The starting design is a 126-residue nanobody set against a DUF3221 domain-containing protein from Paenibacillus.

Target sequence: MSKIMMWLFVLLAWIAGPPSPDRAAEERWDVKEGYVVAKEDGRVLAVRDKVPDRHTPLNRILEEAMPNAIWLTVSPADYHAVEIRDHIGISIPNGAINQSYPAQAAADVKKLNSP

Starting nanobody: QVQLQESGGGLVQPGGSLRLSCAASGFTFSDYWMYWVRQAPEKGLEWVSTIFSSGSRAYYKDSVKGRFTVSRDNAKNTLYLQMNSLKPEDAAQYYCAKPRGEIPPGVGLGGGGFYRGQGTQVTVSS

Predicted complex (target, then binder):
Amino acid sequence: MSKIMMWLFVLLAWIAGPPSPDRAAEERWDVKEGYVVAKEDGRVLAVRDKVPDRHTPLNRILEEAMPNAIWLTVSPADYHAVEIRDHIGISIPNGAINQSYPAQAAADVKKLNSP
Amino acid sequence: QVQLQESGGGLVQPGGSLRLSCAASGFTFSDYWMYWVRQAPEKGLEWVSTIFSSGSRAYYKDSVKGRFTVSRDNAKNTLYLQMNSLKPEDAAQYYCAKPRGEIPPGVGLGGGGFYRGQGTQVTVSS
Repeated sequence: MSKIMMWLFVLLAWIAGPPSPDRAAEERWDVKEGYVVAKEDGRVLAVRDKVPDRHTPLNRILEEAMPNAIWLTVSPADYHAVEIRDHIGISIPNGAINQSYPAQAAADVKKLNSP
Repeated sequence: QVQLQESGGGLVQPGGSLRLSCAASGFTFSDYWMYWVRQAPEKGLEWVSTIFSSGSRAYYKDSVKGRFTVSRDNAKNTLYLQMNSLKPEDAAQYYCAKPRGEIPPGVGLGGGGFYRGQGTQVTVSS
């Protein structure tokens, strides 16, 4: 939806102010790729977008990433194959995601080559 | 050295209001999500509310939405819980909680360790 916004969409005008002339649709994260921001006890925490400052505290990372953060429960092999700040591929069997923030799912992950 | 001290509990009638406070020290308060939890007799700890580090967003257990408001004053290192329209089922010992580590356990209380204070008692009687 490249042009929109607008539109005319009654509830999208949840903004009580004047309508915006154009507004790009916000893309939802498909959780197929992400960036590791923490690891704990067989789980890998991933966010959608790379965090540019490596010193950003984790609480701020998660606040800014909302709603795009997920805890991934992974195999021991996958857990040890990825490191904090890695770009990873994510596969969630059956698409089963628990709705919380961060979200939670069992997954397979792999390190992606850095571009 | 993490210290959390809850206050503001008391006895109120159904429909009444209380404002709880939690004074925090021994850590950088503004770096942490903070939590309110409660425990009624013969029950485990129950998550009540979570507030982000800046105070920008807050989350509530469904049964208290619209009645309870969590807030924080990072300049005073203080967490608050405004409780309105209190019901007998809200009676409990209320604790503020700080995650033990830097990794937030999530919006609802998940696993992981927490520091808490001694709590403050809220009693609701007709």

Numbering runs sequentially along each chain, not by an antibody scheme. All structures and binding effects here are computed rather than measured.

The nanobody sits across a target helix and neighbouring strands and loops. Its Trp33 (CDR1) lies against target Leu62, Glu63 and Tyr101. In CDR2, Phe52 also meets Glu63 and Tyr101, Ser53 hydrogen-bonds to target Asn59 and Glu63, and Tyr59 rests on target Met66. In CDR3, Ile103 and Pro104 cover the area around target Leu58, while Val107 pairs its backbone with that of target Tyr101.

## Mutant 1: Y59L, E102P

With Y59L and E102P, predicted binding is stronger. Binder Leu59 keeps the tyrosine's contact with target Met66 and adds Tyr101, a hydrophobic pair that plausibly suits leucine. Binder position 102 has no lasting contact before or after. The nanobody shifts: its Ser53 loses its hydrogen bonds, its Tyr35 bonds to the backbone of target Tyr101, and its framework Trp47 meets target Gln99 and Ser100. Neither swap can be credited alone, and both are kept.

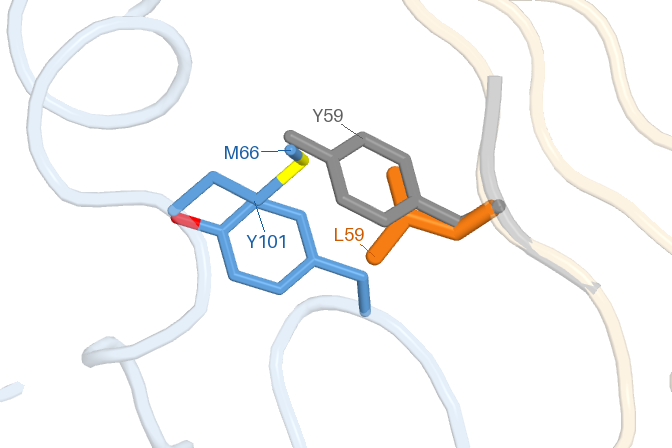
Y59L beside target Met66 and Tyr101, with the old binder overlaid on the new pose, the old side chain gray, the new one orange and target residues blue. Throughout, dashed lines are the polar contacts of just the one model drawn; a bond that most other predictions lack is treated as absent in the text.

## Mutant 2: G108N

The CDR3 swap G108N is expected to hurt and is dropped. Glycine and asparagine both merely graze target Gln104. The pose moves, but the contacts do not explain the loss.

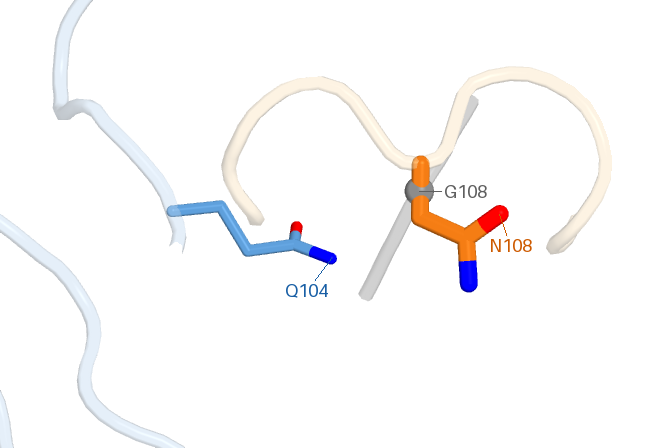
G108N beside target Gln104.

## Mutant 3: I103L

Computed binding goes down with I103L. Isoleucine touches target Leu58, whereas leucine also reaches Ala38, Glu40 and Trp71. However, the nanobody shifts, and its Pro105 and Gly106 lose backbone hydrogen bonds to target Trp71 and Arg43, respectively. Those bonds may outweigh the added packing, and Ile103 stays.

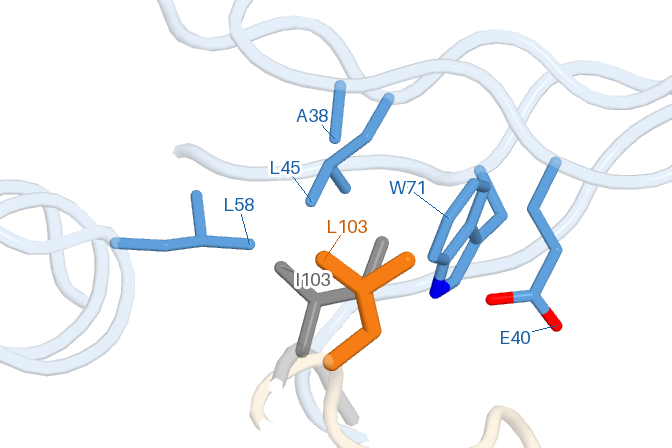
I103L with target Ala38, Glu40, Leu45, Leu58 and Trp71, the old binder overlaid on the new pose.

## Mutant 4: F52Y, R57K, P104V, G108L

Combining F52Y, R57K, P104V and G108L makes predicted binding weaker. In the best design so far, binder Phe52 and Arg57 both engage target Glu63 and Met66, and binder Pro104 meets target Trp71 and Pro102. The mutant cannot be placed reliably, so its contacts offer no explanation. All four swaps are discarded.

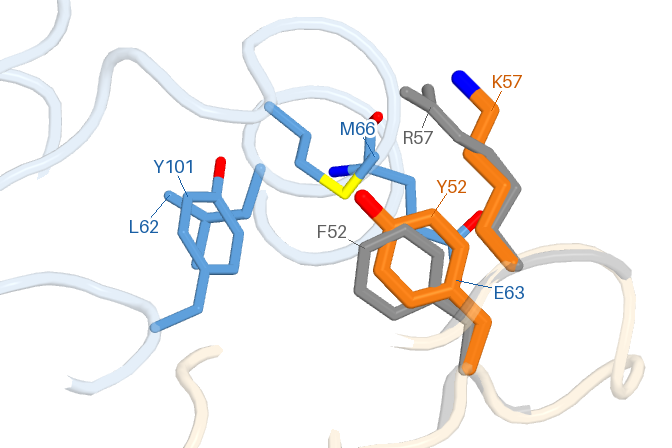
F52Y and R57K overlaid on the earlier pose, with target Leu62, Glu63, Met66 and Tyr101.

## Mutant 5: S53D

S53D is expected to help. The serine only brushes target Glu63, while aspartate forms a salt bridge with Arg60 on the same helix. That attraction apparently outweighs both the nearby negative charge of Glu63 and the loss of binder Trp33's hydrogen bond to it. Asp53 is carried forward.

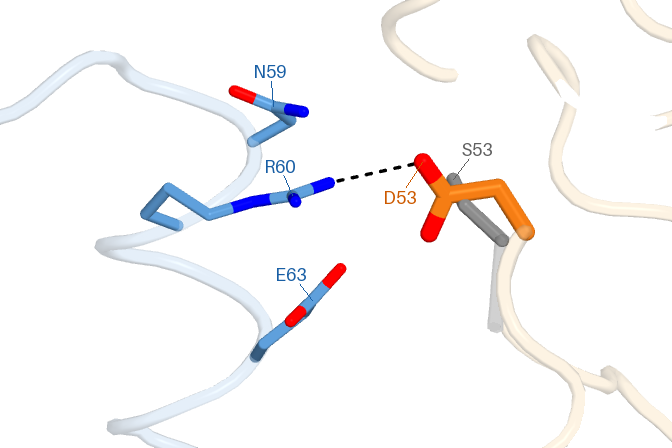
S53D with target Asn59, Arg60 and Glu63.

## Mutant 6: L59R, P104W

Predicted binding is weaker with L59R and P104W, so neither stays. Binder Arg59 touches target Met66, Pro67 and Tyr101, as leucine does. Binder Trp104 retains target Leu62, loses Pro102 and makes a backbone hydrogen bond to Trp71. Placing a charge on a nonpolar patch may be costly, as may giving up proline's rigidity.

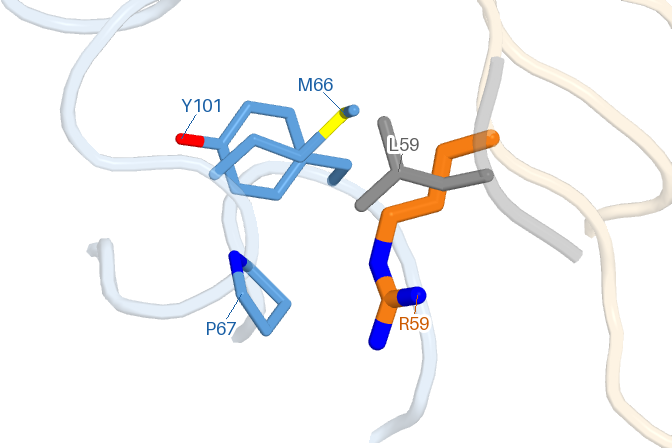
L59R with target Met66, Pro67 and Tyr101.

## Mutant 7: D53I, P104E

Together, D53I and P104E send computed binding down. Isoleucine cannot keep the salt bridge to target Arg60. Glutamate gives up the proline's packing against target Leu62 and Pro102 and only skims Trp71. Either loss could matter, and the pair is dropped.

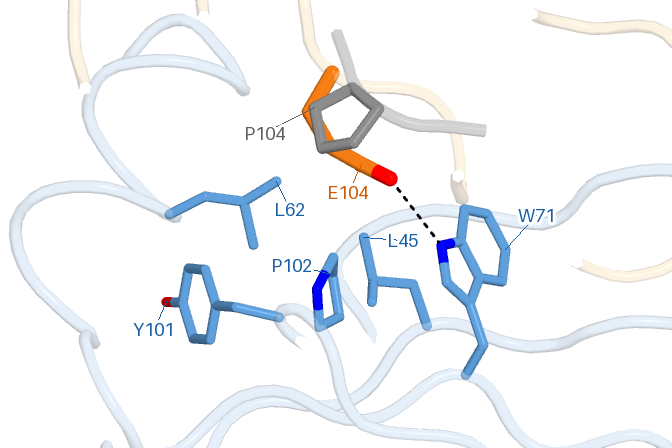
P104E with target Leu45, Leu62, Trp71, Tyr101 and Pro102.

## Mutant 8: Y35H, R57E

Y35H with R57E makes predicted binding far weaker, and both are rejected. Binder Tyr35 and Arg57 hydrogen-bond to the target backbone at Tyr101 and Glu63, respectively. A glutamate might be repelled by target Glu63 and Glu64, but the mutant's placement is too uncertain to confirm this.

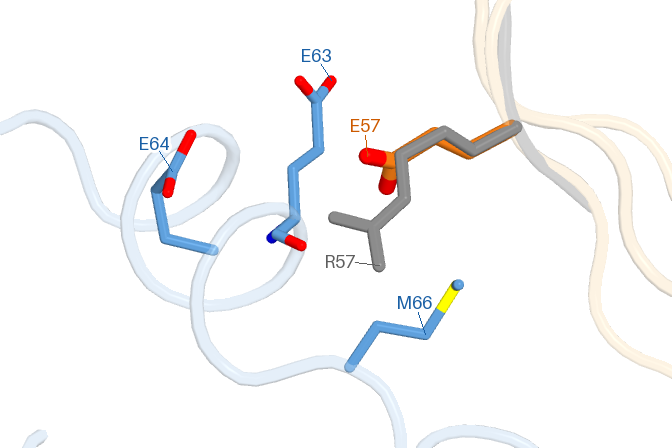
R57E overlaid on the earlier pose, with target Glu63, Glu64 and Met66.

## Mutant 9: P104N

P104N is expected to hurt. Asparagine gains a hydrogen bond to target Glu40 but loses the proline's contacts with target Leu62 and Pro102. The polar bond seems not to repay the lost nonpolar packing, so the binder keeps Pro104.

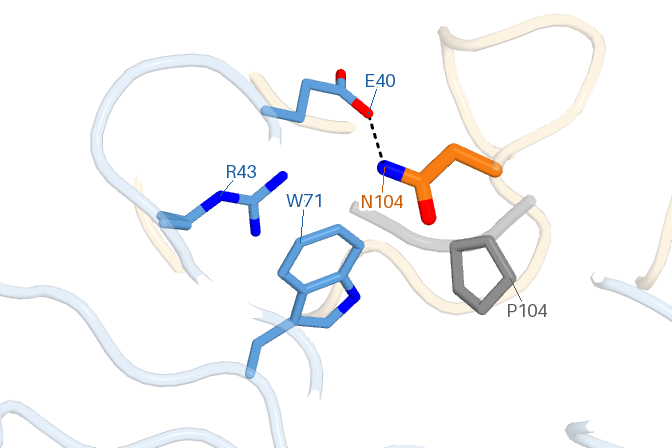
P104N with target Glu40, Arg43 and Trp71, the old binder overlaid on the new pose.

## Mutant 10: F52N, R57K

Computed binding goes up sharply with F52N and R57K. Binder Phe52 lies against target Glu63, Met66 and Tyr101, whereas Asn52 hydrogen-bonds to Glu63. Binder Lys57 preserves arginine's bond to the Glu63 backbone and its Met66 contact, and adds packing against Glu63. Binder Trp33 now reaches target Met66, and binder Tyr35 leans on target Tyr101, perhaps because removing the phenyl ring makes room. The swaps share the credit and join the best design so far.

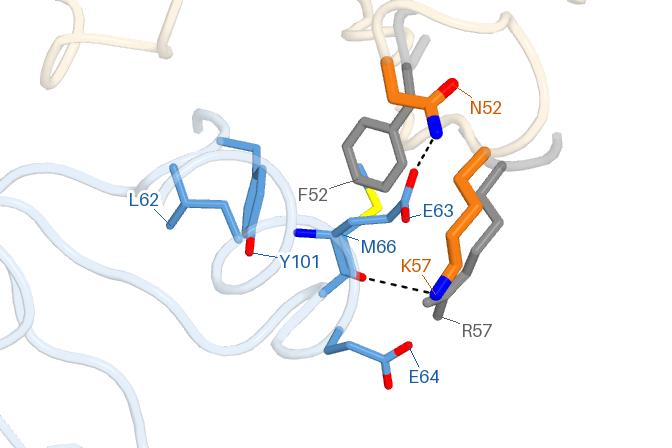
R57K and F52N with target Leu62, Glu63, Glu64, Met66 and Tyr101.

## Mutant 11: D53F, K57N, P105D, G106I

The set D53F, K57N, P105D and G106I gives weaker predicted binding and is discarded. CDR2 loses its salt bridge to target Arg60 and its bond to the Glu63 backbone. CDR3 loses backbone hydrogen bonds to target Arg43 and Trp71. Binder Asp105 gains a salt bridge to Arg43 and a hydrogen bond to target Gln104, but the gains appear insufficient.

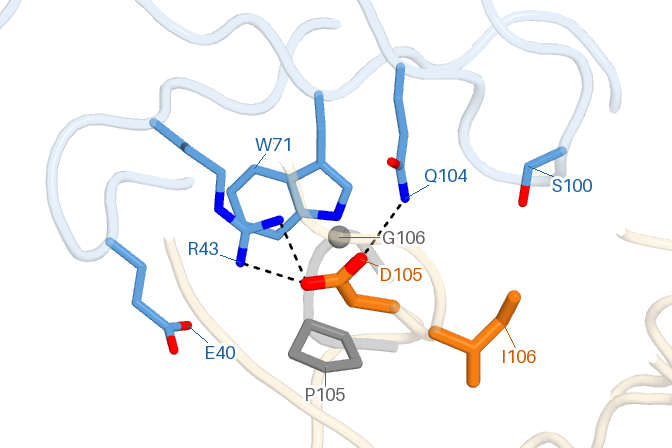
P105D and G106I with target Glu40, Arg43, Trp71, Ser100 and Gln104.

## Mutant 12: I103T

I103T leaves computed binding about level. Threonine, branched like isoleucine, keeps the contact with target Leu58 and adds Trp71. The similar shape may explain why it is tolerated, but it is not adopted.

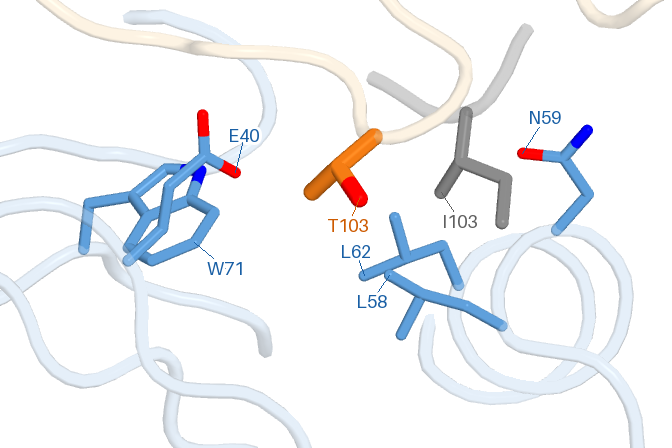
I103T with target Glu40, Leu58, Asn59, Leu62 and Trp71.

## Mutant 13: K57H, P104R

K57H and P104R together are expected to hurt. Histidine still touches target Glu63 and Met66 but lacks lysine's hydrogen bond, and arginine finds no stable partner where proline meets target Leu62. The pose shifts, and the losses include binder Asp53's salt bridge to target Arg60. The cost therefore seems spread across the interface, and neither swap is kept.

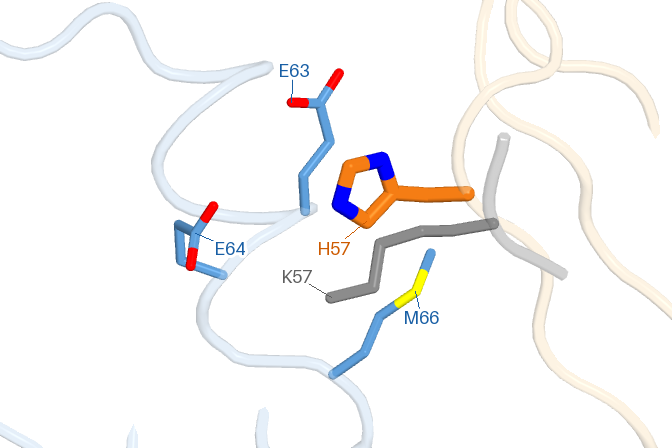
K57H with target Glu63, Glu64 and Met66.

## Mutant 14: V107I, G108N

Predicted binding is essentially unchanged by V107I and G108N. Binder Ile107 keeps valine's backbone hydrogen bond to target Gln104, and binder Asn108 only grazes target Arg43 and Gln104. Other CDR3 residues gain contacts with target Leu58, Asn59 and Trp71, possibly offset by binder Tyr35 no longer packing against target Tyr101. The pair is not adopted.

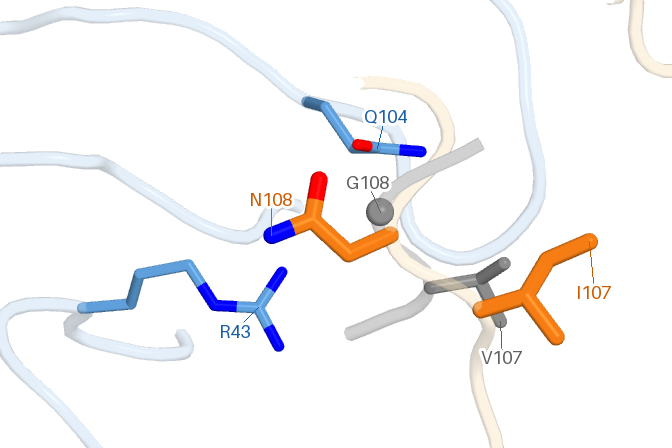
V107I and G108N with target Arg43 and Gln104.

## Mutant 15: P105I, V107I

With P105I and V107I, computed binding holds roughly steady. Binder position 105 loses its backbone hydrogen bonds to target Arg43 and Trp71, while the backbone at 107 adds bonds to target Asn98 and Ser100. These changes may cancel, and the best design so far stands.

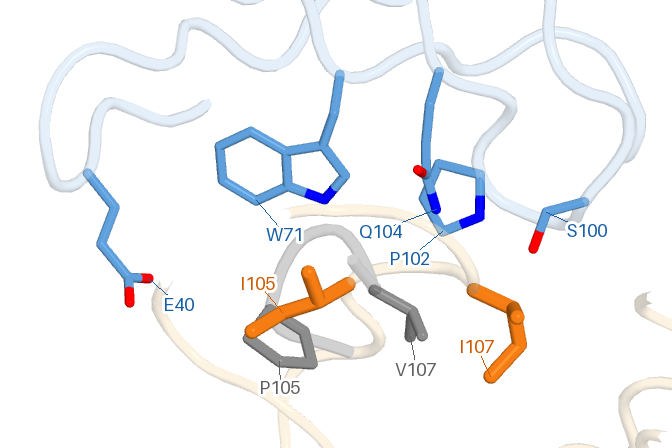
V107I and P105I with target Glu40, Trp71, Ser100, Pro102 and Gln104, the old binder overlaid on the new pose.

## Mutant 16: Y35N, P104N, V107I, G108N

Predicted binding is stronger with Y35N, P104N, V107I and G108N, and all four are kept. Binder Asn35 gives up the tyrosine's hold on target Tyr101, and binder position 107 loses its bond to target Gln104. In exchange, binder Asn104 leaves target Leu62 to bond with Glu40 and touch Leu58, and binder Asn108 settles against target Arg43. Binder Pro105 now covers target Asn59 and Leu62, while binder Ile103 trades its Leu58 contact for backbone pairing with Asn59.

P104N alone is expected to hurt in an earlier background, and V107I with G108N is about neutral, so context appears to matter. Pro105 taking over Leu62 may let Asn104 pay off, although Y35N is never tested alone.

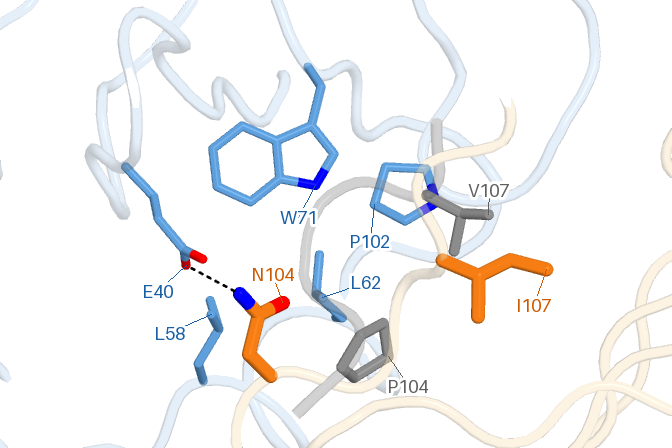
P104N and V107I with target Glu40, Leu58, Leu62, Trp71 and Pro102.

## What the target wants

Mutant 16 is the best overall, with predicted binding far stronger than at the start. It carries Y35N, F52N, S53D, R57K, Y59L, E102P, P104N, V107I and G108N.

Its sequence: QVQLQESGGGLVQPGGSLRLSCAASGFTFSDYWMNWVRQAPEKGLEWVSTINDSGSKALYKDSVKGRFTVSRDNAKNTLYLQMNSLKPEDAAQYYCAKPRGPINPGINLGGGGFYRGQGTQVTVSS

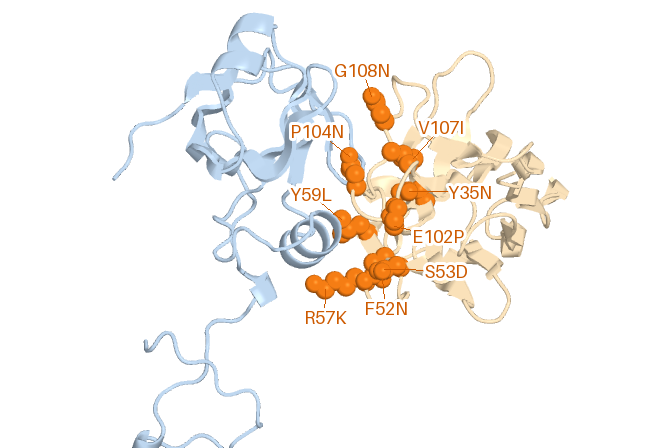
The whole final complex, with the target pale blue, the binder pale orange and side chains that differ from the start as orange spheres.

The predictions favor a binder that surrounds nonpolar packing with well-matched polar groups. Binder Trp33 and Leu59 cover the target patch of Leu62, Met66, Pro67 and Tyr101, while framework Trp47 and Asp62 hold the target loop at Gln99. Facing the helix, the favored binder residues are an aspartate at 53 for target Arg60, and a small amide at 52 together with lysine at 57 for target Glu63.

In CDR3, the predictions favor a combination: Ile103's backbone paired with target Asn59, Asn104 bonded to target Glu40, Pro105 over target Leu62 and Asn108 against target Arg43. They disfavor mutants that remove the acid at binder position 53, replace the positive charge at 57, or put a charged or bulky residue at 104, though each of these is seen only alongside other swaps. Extra packing that displaces the loop's backbone hydrogen bonds, as with leucine at 103, is also expected to hurt.